# Side-chain replacements in a minibinder against a DUF4384 protein

The target is a DUF4384 domain-containing protein from Nostocales.

Target sequence: MNQRSIIASPEGISRAKAALARQNFNQKIFAEKIGFAYSTVNNFFTGKPIYRTKFEEICKFLDLDWQDIVAQSVEEETENLTPLDKLWQQLQTLGSPTEKMGVVLVKEKTLGWNWQTPNPYEKSVRVGNCIQFEVNFDNPGYLLLLQKDTSGEVWCFCPSCFASQPYLNAGKTILPQEGSSMRAFPIEGTPGQEEILAVVTKTMPGLDWLPQESDNPLQLEASHLSRLLEYINQTGEYQVLYTQYMITE

Starting binder: SILAALAALFYEGMSYDEGVAILREYLRNSSEEDFALLRQFLWFIHFQKSRERRAREAREGGRQ

The two are predicted to dock like this:
Amino acid sequence: MNQRSIIASPEGISRAKAALARQNFNQKIFAEKIGFAYSTVNNFFTGKPIYRTKFEEICKFLDLDWQDIVAQSVEEETENLTPLDKLWQQLQTLGSPTEKMGVVLVKEKTLGWNWQTPNPYEKSVRVGNCIQFEVNFDNPGYLLLLQKDTSGEVWCFCPSCFASQPYLNAGKTILPQEGSSMRAFPIEGTPGQEEILAVVTKTMPGLDWLPQESDNPLQLEASHLSRLLEYINQTGEYQVLYTQYMITE
Amino acid sequence: SILAALAALFYEGMSYDEGVAILREYLRNSSEEDFALLRQFLWFIHFQKSRERRAREAREGGRQ
Repeated sequence: MNQRSIIASPEGISRAKAALARQNFNQKIFAEKIGFAYSTVNNFFTGKPIYRTKFEEICKFLDLDWQDIVAQSVEEETENLTPLDKLWQQLQTLGSPTEKMGVVLVKEKTLGWNWQTPNPYEKSVRVGNCIQFEVNFDNPGYLLLLQKDTSGEVWCFCPSCFASQPYLNAGKTILPQEGSSMRAFPIEGTPGQEEILAVVTKTMPGLDWLPQESDNPLQLEASHLSRLLEYINQTGEYQVLYTQYMITE
Repeated sequence: SILAALAALFYEGMSYDEGVAILREYLRNSSEEDFALLRQFLWFIHFQKSRERRAREAREGGRQ
């Protein structure tokens, strides 16, 4: 179980610093006065997560309403933020959202003539649907396809037994690929957002953890993503693309 | 079916490797191709049921 952590907004930090100055405290003396670790106080004033109870006490001591100080949208993110989540977000900042990959429903006619929506990729799917994932390449390349599931775990689906041909020509490819025994992914499990991230390189990435093409999807840990980020920072020819979809009841 | 029984056991916490061992024994007289096919489905079932189990555990114990 994780306690909820929240952060101060930039404006909230400015107001809290002004309040601190009015009392003639520096952060070190303030931490001694309220009985918190210096690191907790420093995190508050640098916009890093601290537990909500400590956040509220800091604001109360400074005669501030914590609701005016908190960054609303980040509160939910910081409650669930792990080293893996941080590294996933870093990968996303290196890339761009794309409309060149996404989810299609199976059982609609996929022969290209009975679907007339402006966006061919689904933004949401329901438990019980079956899907395929499409990726479109402008140029030939190697696809490393990662999924962050609704539970926050990260998986490498290409290469894997669902995508045994990670070197792709320009054009469309579909997962599961033709060599896979499964021809679609059944949607089961918990509703929520799934995030998909593609790293496209000219040649196979120099990653010591890269799965064999016949293996089950590899569950990635923070060390795997850290190595991927290091690789990306050293290479000059990569593209990072991402998309997401919602699983609903 | 064998896959449905294993799905229930994964939901209760059985590991993938344990499930593979059971599937292998169930299919001891079957071809390698049949085992490979069902193993791929088994992995996906384990993947989904583990997510469901963790969601259940979060609802029941995540307020601690």

Every structure here is a computed prediction, and every outcome is calculated from the modelled interface rather than measured.

## 1. Tyr16 to Phe, Gly61 to Glu

What happens when the starting binder takes Tyr16 to Phe in helix 2 and Gly61 to Glu in a loop?

Prediction: The mutant is inferior by the score, so the start remains the running best. Tyr16 hydrogen-bonds to the target's Asn216, while Gly61 has no stable contact. Phe lacks the hydroxyl for that bond, but the mutant cannot be placed reliably on the target, and neither replacement can be blamed alone.

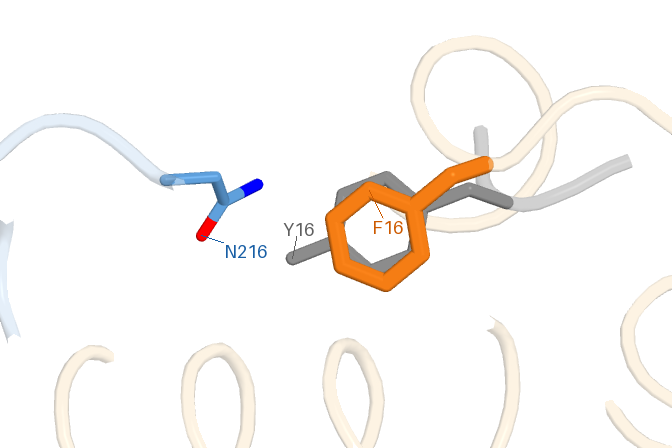
Tyr16 to Phe beside target Asn216, with the old side chain gray, the new one orange and the target blue. Dashes in these pictures mark polar contacts in a single prediction; the text follows the consensus of the predictions, so the two can differ.

## 2. Gln64 to Leu

Does Gln64 to Leu, at the binder's C-terminus, make a difference?

Prediction: Predicted affinity is essentially unchanged, and Gln64 stays. Neither side chain settles against the target, so the added hydrophobic surface apparently finds no partner.

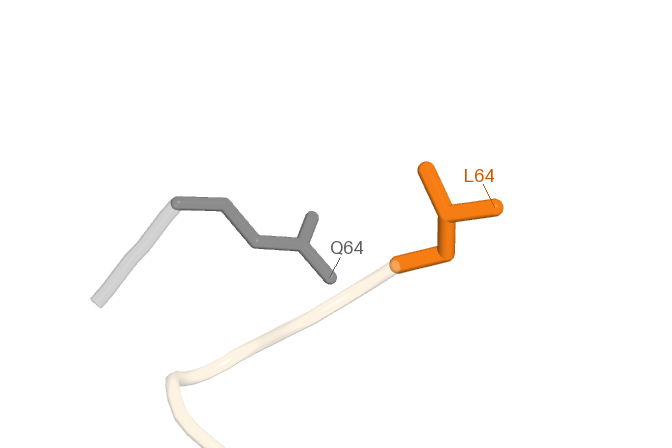
Gln64 to Leu, with no target residue near enough to draw.

## 3. Ala36 to Glu, Phe41 to Gln

How does helix 3 respond to two polar replacements, Ala36 to Glu and Phe41 to Gln?

Prediction: The modelled interaction gets stronger, and both enter the running best. Phe41 rests against the target's Met182, whereas Gln41 hydrogen-bonds to the backbone of neighboring Ser181. Position 36 has no persistent contact in either model.

Elsewhere, binder Arg39 gains a hydrogen bond to target Asn216, binder Phe44 meets target Phe157, and binder Lys49 forms a salt bridge with target Glu188. Binder Gln40 gives up some contacts. An amide may suit the backbone of this target loop, but the gain cannot be assigned to either replacement.

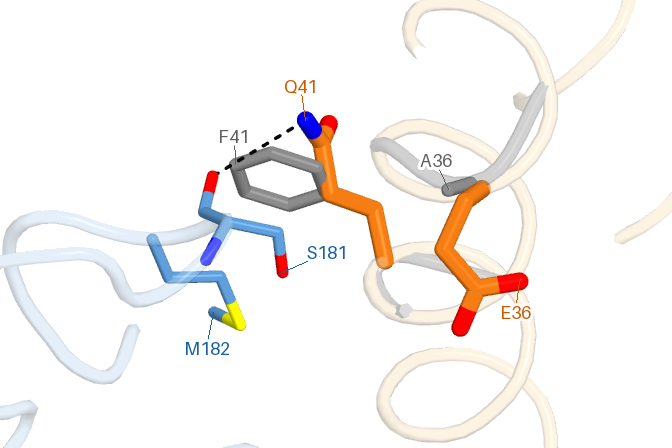
Phe41 to Gln and Ala36 to Glu, with target Ser181 and Met182.

## 4. Trp43 to Tyr

Can one aromatic ring stand in for another, with Trp43 to Tyr in helix 3?

Prediction: The calculation strongly disfavors it, and Trp43 is retained. The indole lies against the target's Trp155, Phe157, Phe162, Asn216 and Pro217, a largely nonpolar patch. The mutant has no dependable binding arrangement to inspect, but a plausible inference is that tyrosine's hydroxyl fits poorly here.

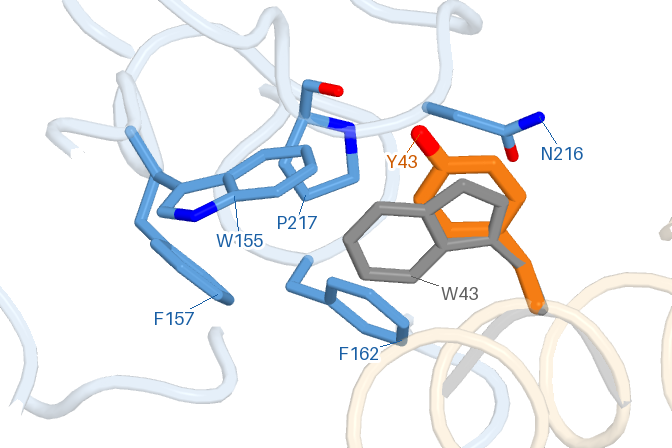
Trp43 to Tyr among target Trp155, Phe157, Phe162, Asn216 and Pro217.

## 5. Phe47 to Leu

One helical turn along, what does Phe47 to Leu do?

Prediction: Predicted affinity increases, making this the running best. Phe47 touches the target's Trp155 and Phe157; Leu keeps only Trp155, and the binder shifts. Binder Leu37 now reaches target Met182, and binder Gln40 recovers contact with target Phe162 and a hydrogen bond to Ser180. Losses include the Lys49 salt bridge and the bond from binder Gln48 to the target's Pro186 backbone. The smaller side chain may let the helix seat more comfortably overall.

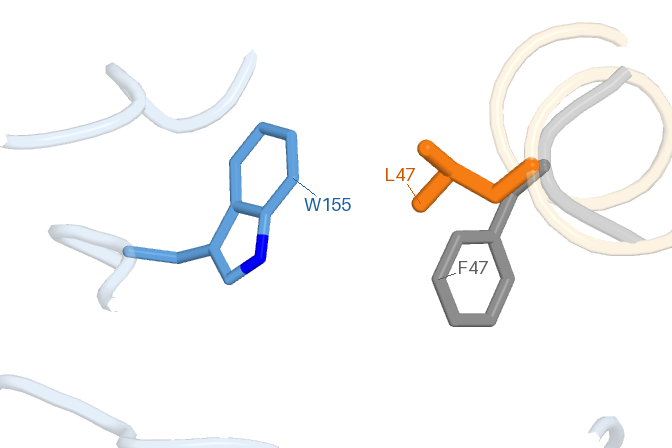
Phe47 to Leu beside target Trp155.

## 6. Leu47 to Arg, Glu57 to Ile

What if Leu47 to Arg puts a charge at that site, together with Glu57 to Ile farther along helix 3?

Prediction: This mutant is superior by the score, and both replacements carry forward. Arg47 still lies against the target's Trp155 and adds a hydrogen bond to its Gln147. Binder Gln40 also regains a bond to the target's Ser181 backbone. Position 57 has no regular partner before or after. Arginine, with a stem for packing and a polar tip, seems the likelier contributor, although the pair does not isolate it.

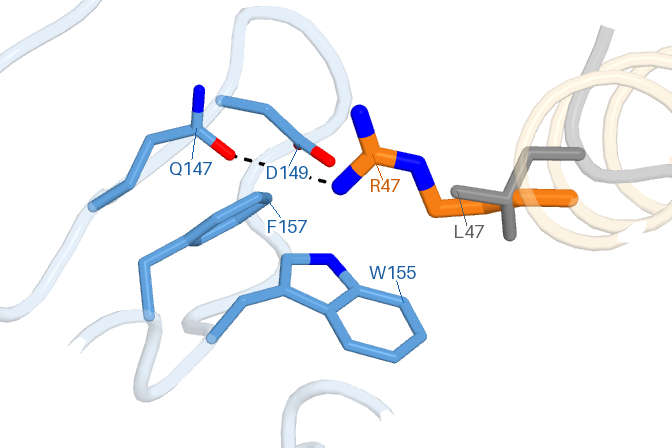
Leu47 to Arg with target Gln147, Asp149, Trp155 and Phe157.

## 7. Arg39 to Glu

What follows from reversing a charge in helix 3, Arg39 to Glu?

Prediction: The modelled interaction gets much weaker, so Arg39 stays. Arginine hydrogen-bonds to the target's Asn216, while glutamate finds no lasting contact. The shorter side chain, unable to donate a hydrogen bond, probably cannot secure this edge of the interface.

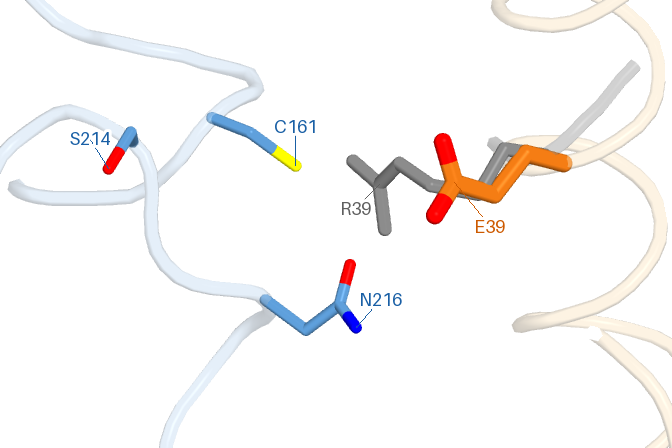
Arg39 to Glu near target Cys161, Ser214 and Asn216.

## 8. Glu33 to Asp, Arg47 to Ala

Suppose two helix 3 side chains are shortened, Glu33 to Asp and Arg47 to Ala. How does the binder fare?

Prediction: Predicted affinity decreases, and the running best stands. Position 33 only grazes the target's Ser181 in either form. Ala47 loses both the hydrogen bond to target Gln147 and the packing against Trp155, while binder Gln40, Phe44 and Gln48 also shed contacts. This suggests that position 47 needs enough length to reach Trp155, though Asp33 may contribute to the loss.

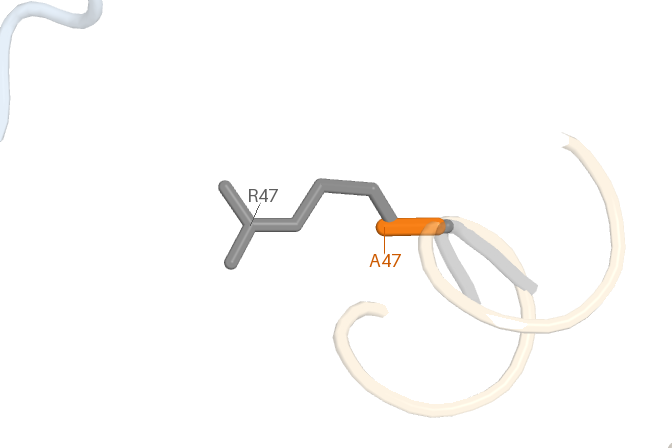
Arg47 to Ala, with no target residue within drawing distance.

## 9. Phe44 to Tyr, Gln48 to Tyr

What about Phe44 to Tyr and Gln48 to Tyr, on successive turns of helix 3?

Prediction: The pair is disfavored by the calculation and is set aside. Phe44 nestles among the target's Phe157, Phe162, Met182, Phe185 and Pro186; Tyr44 loses Phe157 and Phe162. Tyr48 leans on target Glu188 and Gly189 but lacks glutamine's hydrogen bond to the Gly189 backbone. A hydroxyl in the nonpolar patch around position 44 could explain the result, but either replacement may carry a cost.

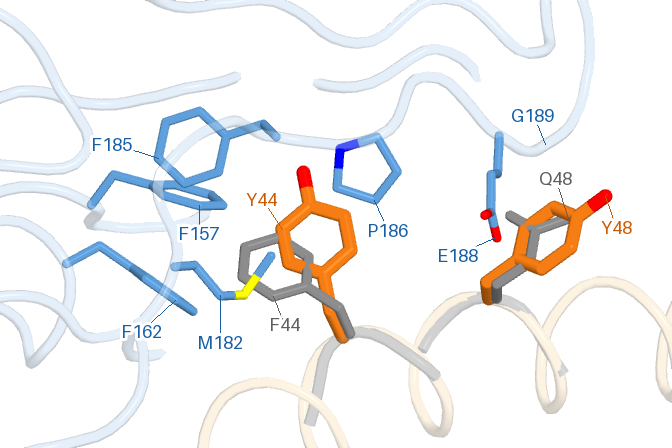
Phe44 to Tyr and Gln48 to Tyr, with target Phe157, Phe162, Met182, Phe185, Pro186, Glu188 and Gly189.

## 10. Ser30 to Gly, Gln48 to Val

How do Ser30 to Gly, in a binder loop, and Gln48 to Val compare with the running best?

Prediction: The mutant is about level by the score and is not adopted. Position 30 makes no sustained contact either way. Val48 still touches the target's Glu188 but loses the Gly189 bond. Binder Arg47 gains a salt bridge to target Asp149, while binder Gln40 loses its bond to the target's Ser181 backbone. These changes may offset each other, or the lost bonds may matter little.

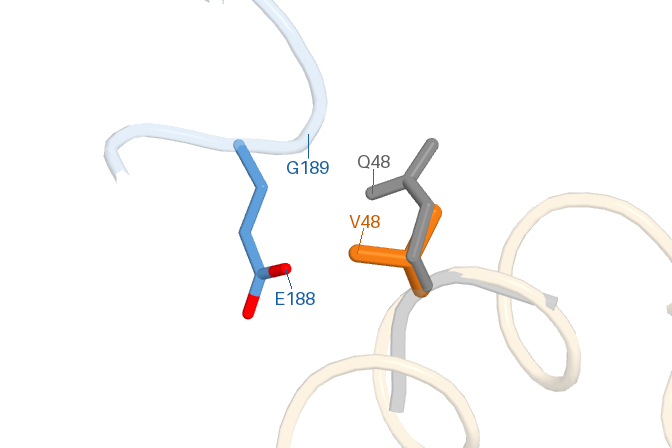
Gln48 to Val beside target Glu188 and Gly189.

## 11. Leu37 to Phe

Does a larger hydrophobic side chain, Leu37 to Phe in helix 3, change things?

Prediction: The modelled interaction holds about steady, and Leu37 remains. Both side chains rest on the target's Ser181 and Met182, so the ring appears to be accommodated without finding anything new.

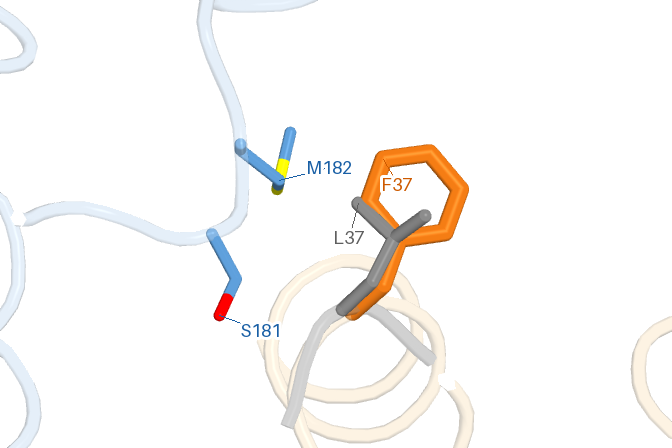
Leu37 to Phe beside target Ser181 and Met182.

## 12. Trp43 to Lys, Arg47 to Trp

Can the aromatic ring and the positive charge trade places, through Trp43 to Lys and Arg47 to Trp?

Prediction: The mutant is far inferior by the score, and neither replacement is kept. It removes both the indole that covers the target's aromatic patch and the arginine that bonds to target Gln147. Its placement is too uncertain to define new contacts. Burying lysine's charge in that patch would probably be costly, and Trp47 may add crowding.

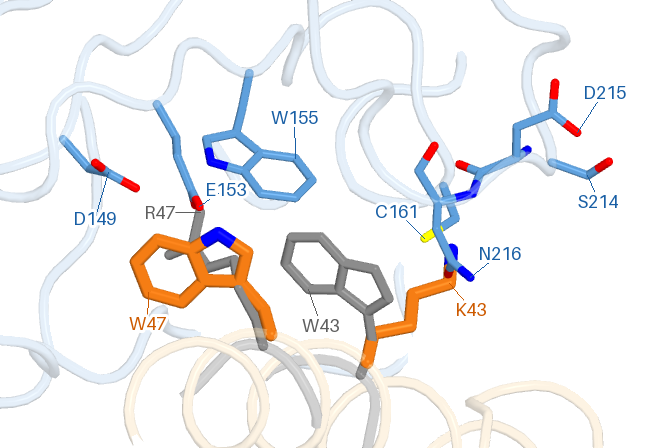
Trp43 to Lys and Arg47 to Trp, with target residues including Asp149, Glu153, Trp155 and Asn216.

## 13. Trp43 to Phe, Gln48 to Arg

What should we expect from Trp43 to Phe combined with Gln48 to Arg?

Prediction: Predicted affinity stays much the same, leaving the running best in place. Phe43 keeps the target's Trp155, Asn216 and Pro217 but loses Phe157 and Phe162. Arg48 trades the bond to target Gly189 for a salt bridge with Glu188. Binder Arg47 also pairs with target Asp149, and binder Arg51 touches target Ser151.

These gains may compensate for the smaller ring. The result also hints that Tyr43's difficulty lies in its hydroxyl, although the two mutants differ at other positions.

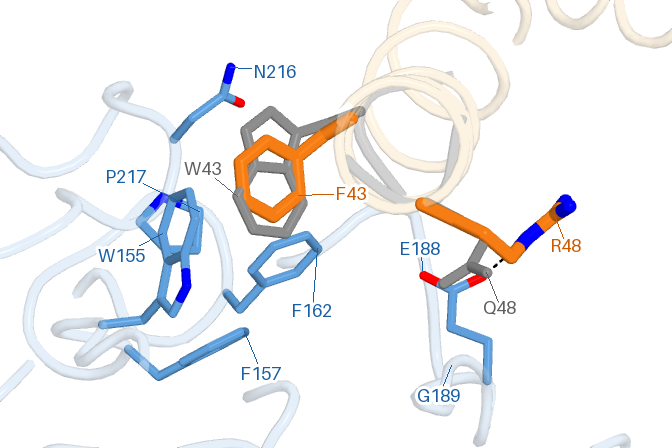
Trp43 to Phe and Gln48 to Arg, with target Trp155, Phe157, Phe162, Glu188, Gly189, Asn216 and Pro217.

## 14. Tyr16 to Phe

What does Tyr16 to Phe do on its own?

Prediction: The calculation shows no clear preference, and Tyr16 stays. In this binder, either ring merely brushes the target's Asn216, so the hydroxyl seems dispensable. That does not establish Glu61 as the cause of the first mutant's result, because Tyr16 makes a hydrogen bond in the starting binder that is absent here.

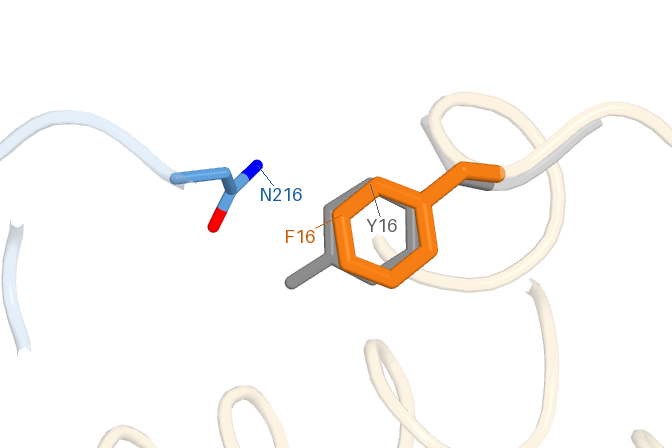
Tyr16 to Phe near target Asn216.

## 15. Arg39 to Pro

How does helix 3 take Arg39 to Pro?

Prediction: Predicted affinity decreases sharply, and Arg39 is kept. The hydrogen bond to target Asn216 disappears. Binder Leu37 and Gln41 lose touch with target Met182, and binder Phe44 with target Phe157, although binder Gln40 gains a bond to target Ser181. Proline may distort the helix, but Glu39 also fares very badly, which points to the missing arginine as a shared cause.

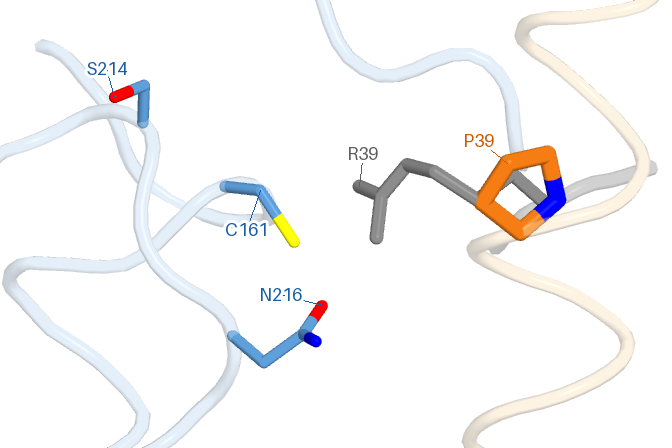
Arg39 to Pro near target Cys161, Ser214 and Asn216.

## What the predictions favor

The overall best is mutant 6, far superior to the start by the score and with a confidently predicted interface. It carries Ala36 to Glu, Phe41 to Gln, Phe47 to Arg and Glu57 to Ile.

Final binder: SILAALAALFYEGMSYDEGVAILREYLRNSSEEDFELLRQQLWFIHRQKSRERRARIAREGGRQ

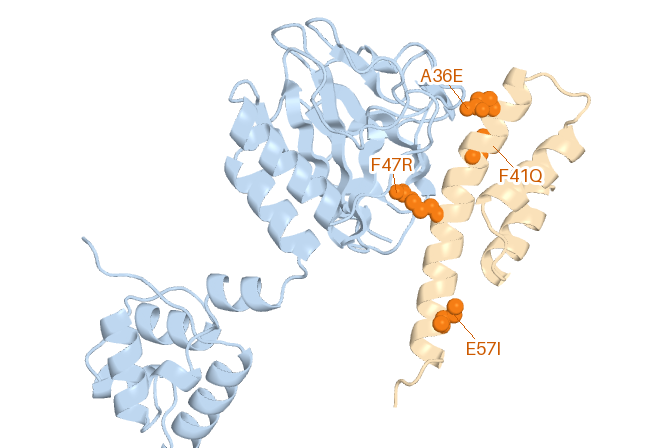
The final complex, with the target pale blue, the binder pale orange and side chains that differ from the start as orange spheres.

The predictions favor a binder whose helix 3 presents a nonpolar aromatic center with polar groups around it. Trp43 and Phe44 cover the target patch formed by Trp155, Phe157, Phe162 and Phe185; Phe43 is tolerated alongside Arg48. Long hydrogen-bond donors suit the flanks, with Arg39 reaching target Asn216 and Arg47 reaching target Gln147 while lying against Trp155.

In the final model, binder Glu36, Leu37, Gln40 and Gln41 meet the target's Ser180 to Met182 loop, with Gln40 supplying hydrogen bonds. Binder Arg51 pairs with target Asp149 and Glu153, and binder Arg54 with Glu153. No mutant tests positions 40, 51 or 54.

There appears to be latitude at binder positions 16, 30, 37, 48 and 64. The calculations argue against Tyr at 43 and Glu or Pro at 39. With less certainty, because they come in paired replacements, they also discourage Lys at 43, Tyr at 44, and Ala or Trp at 47.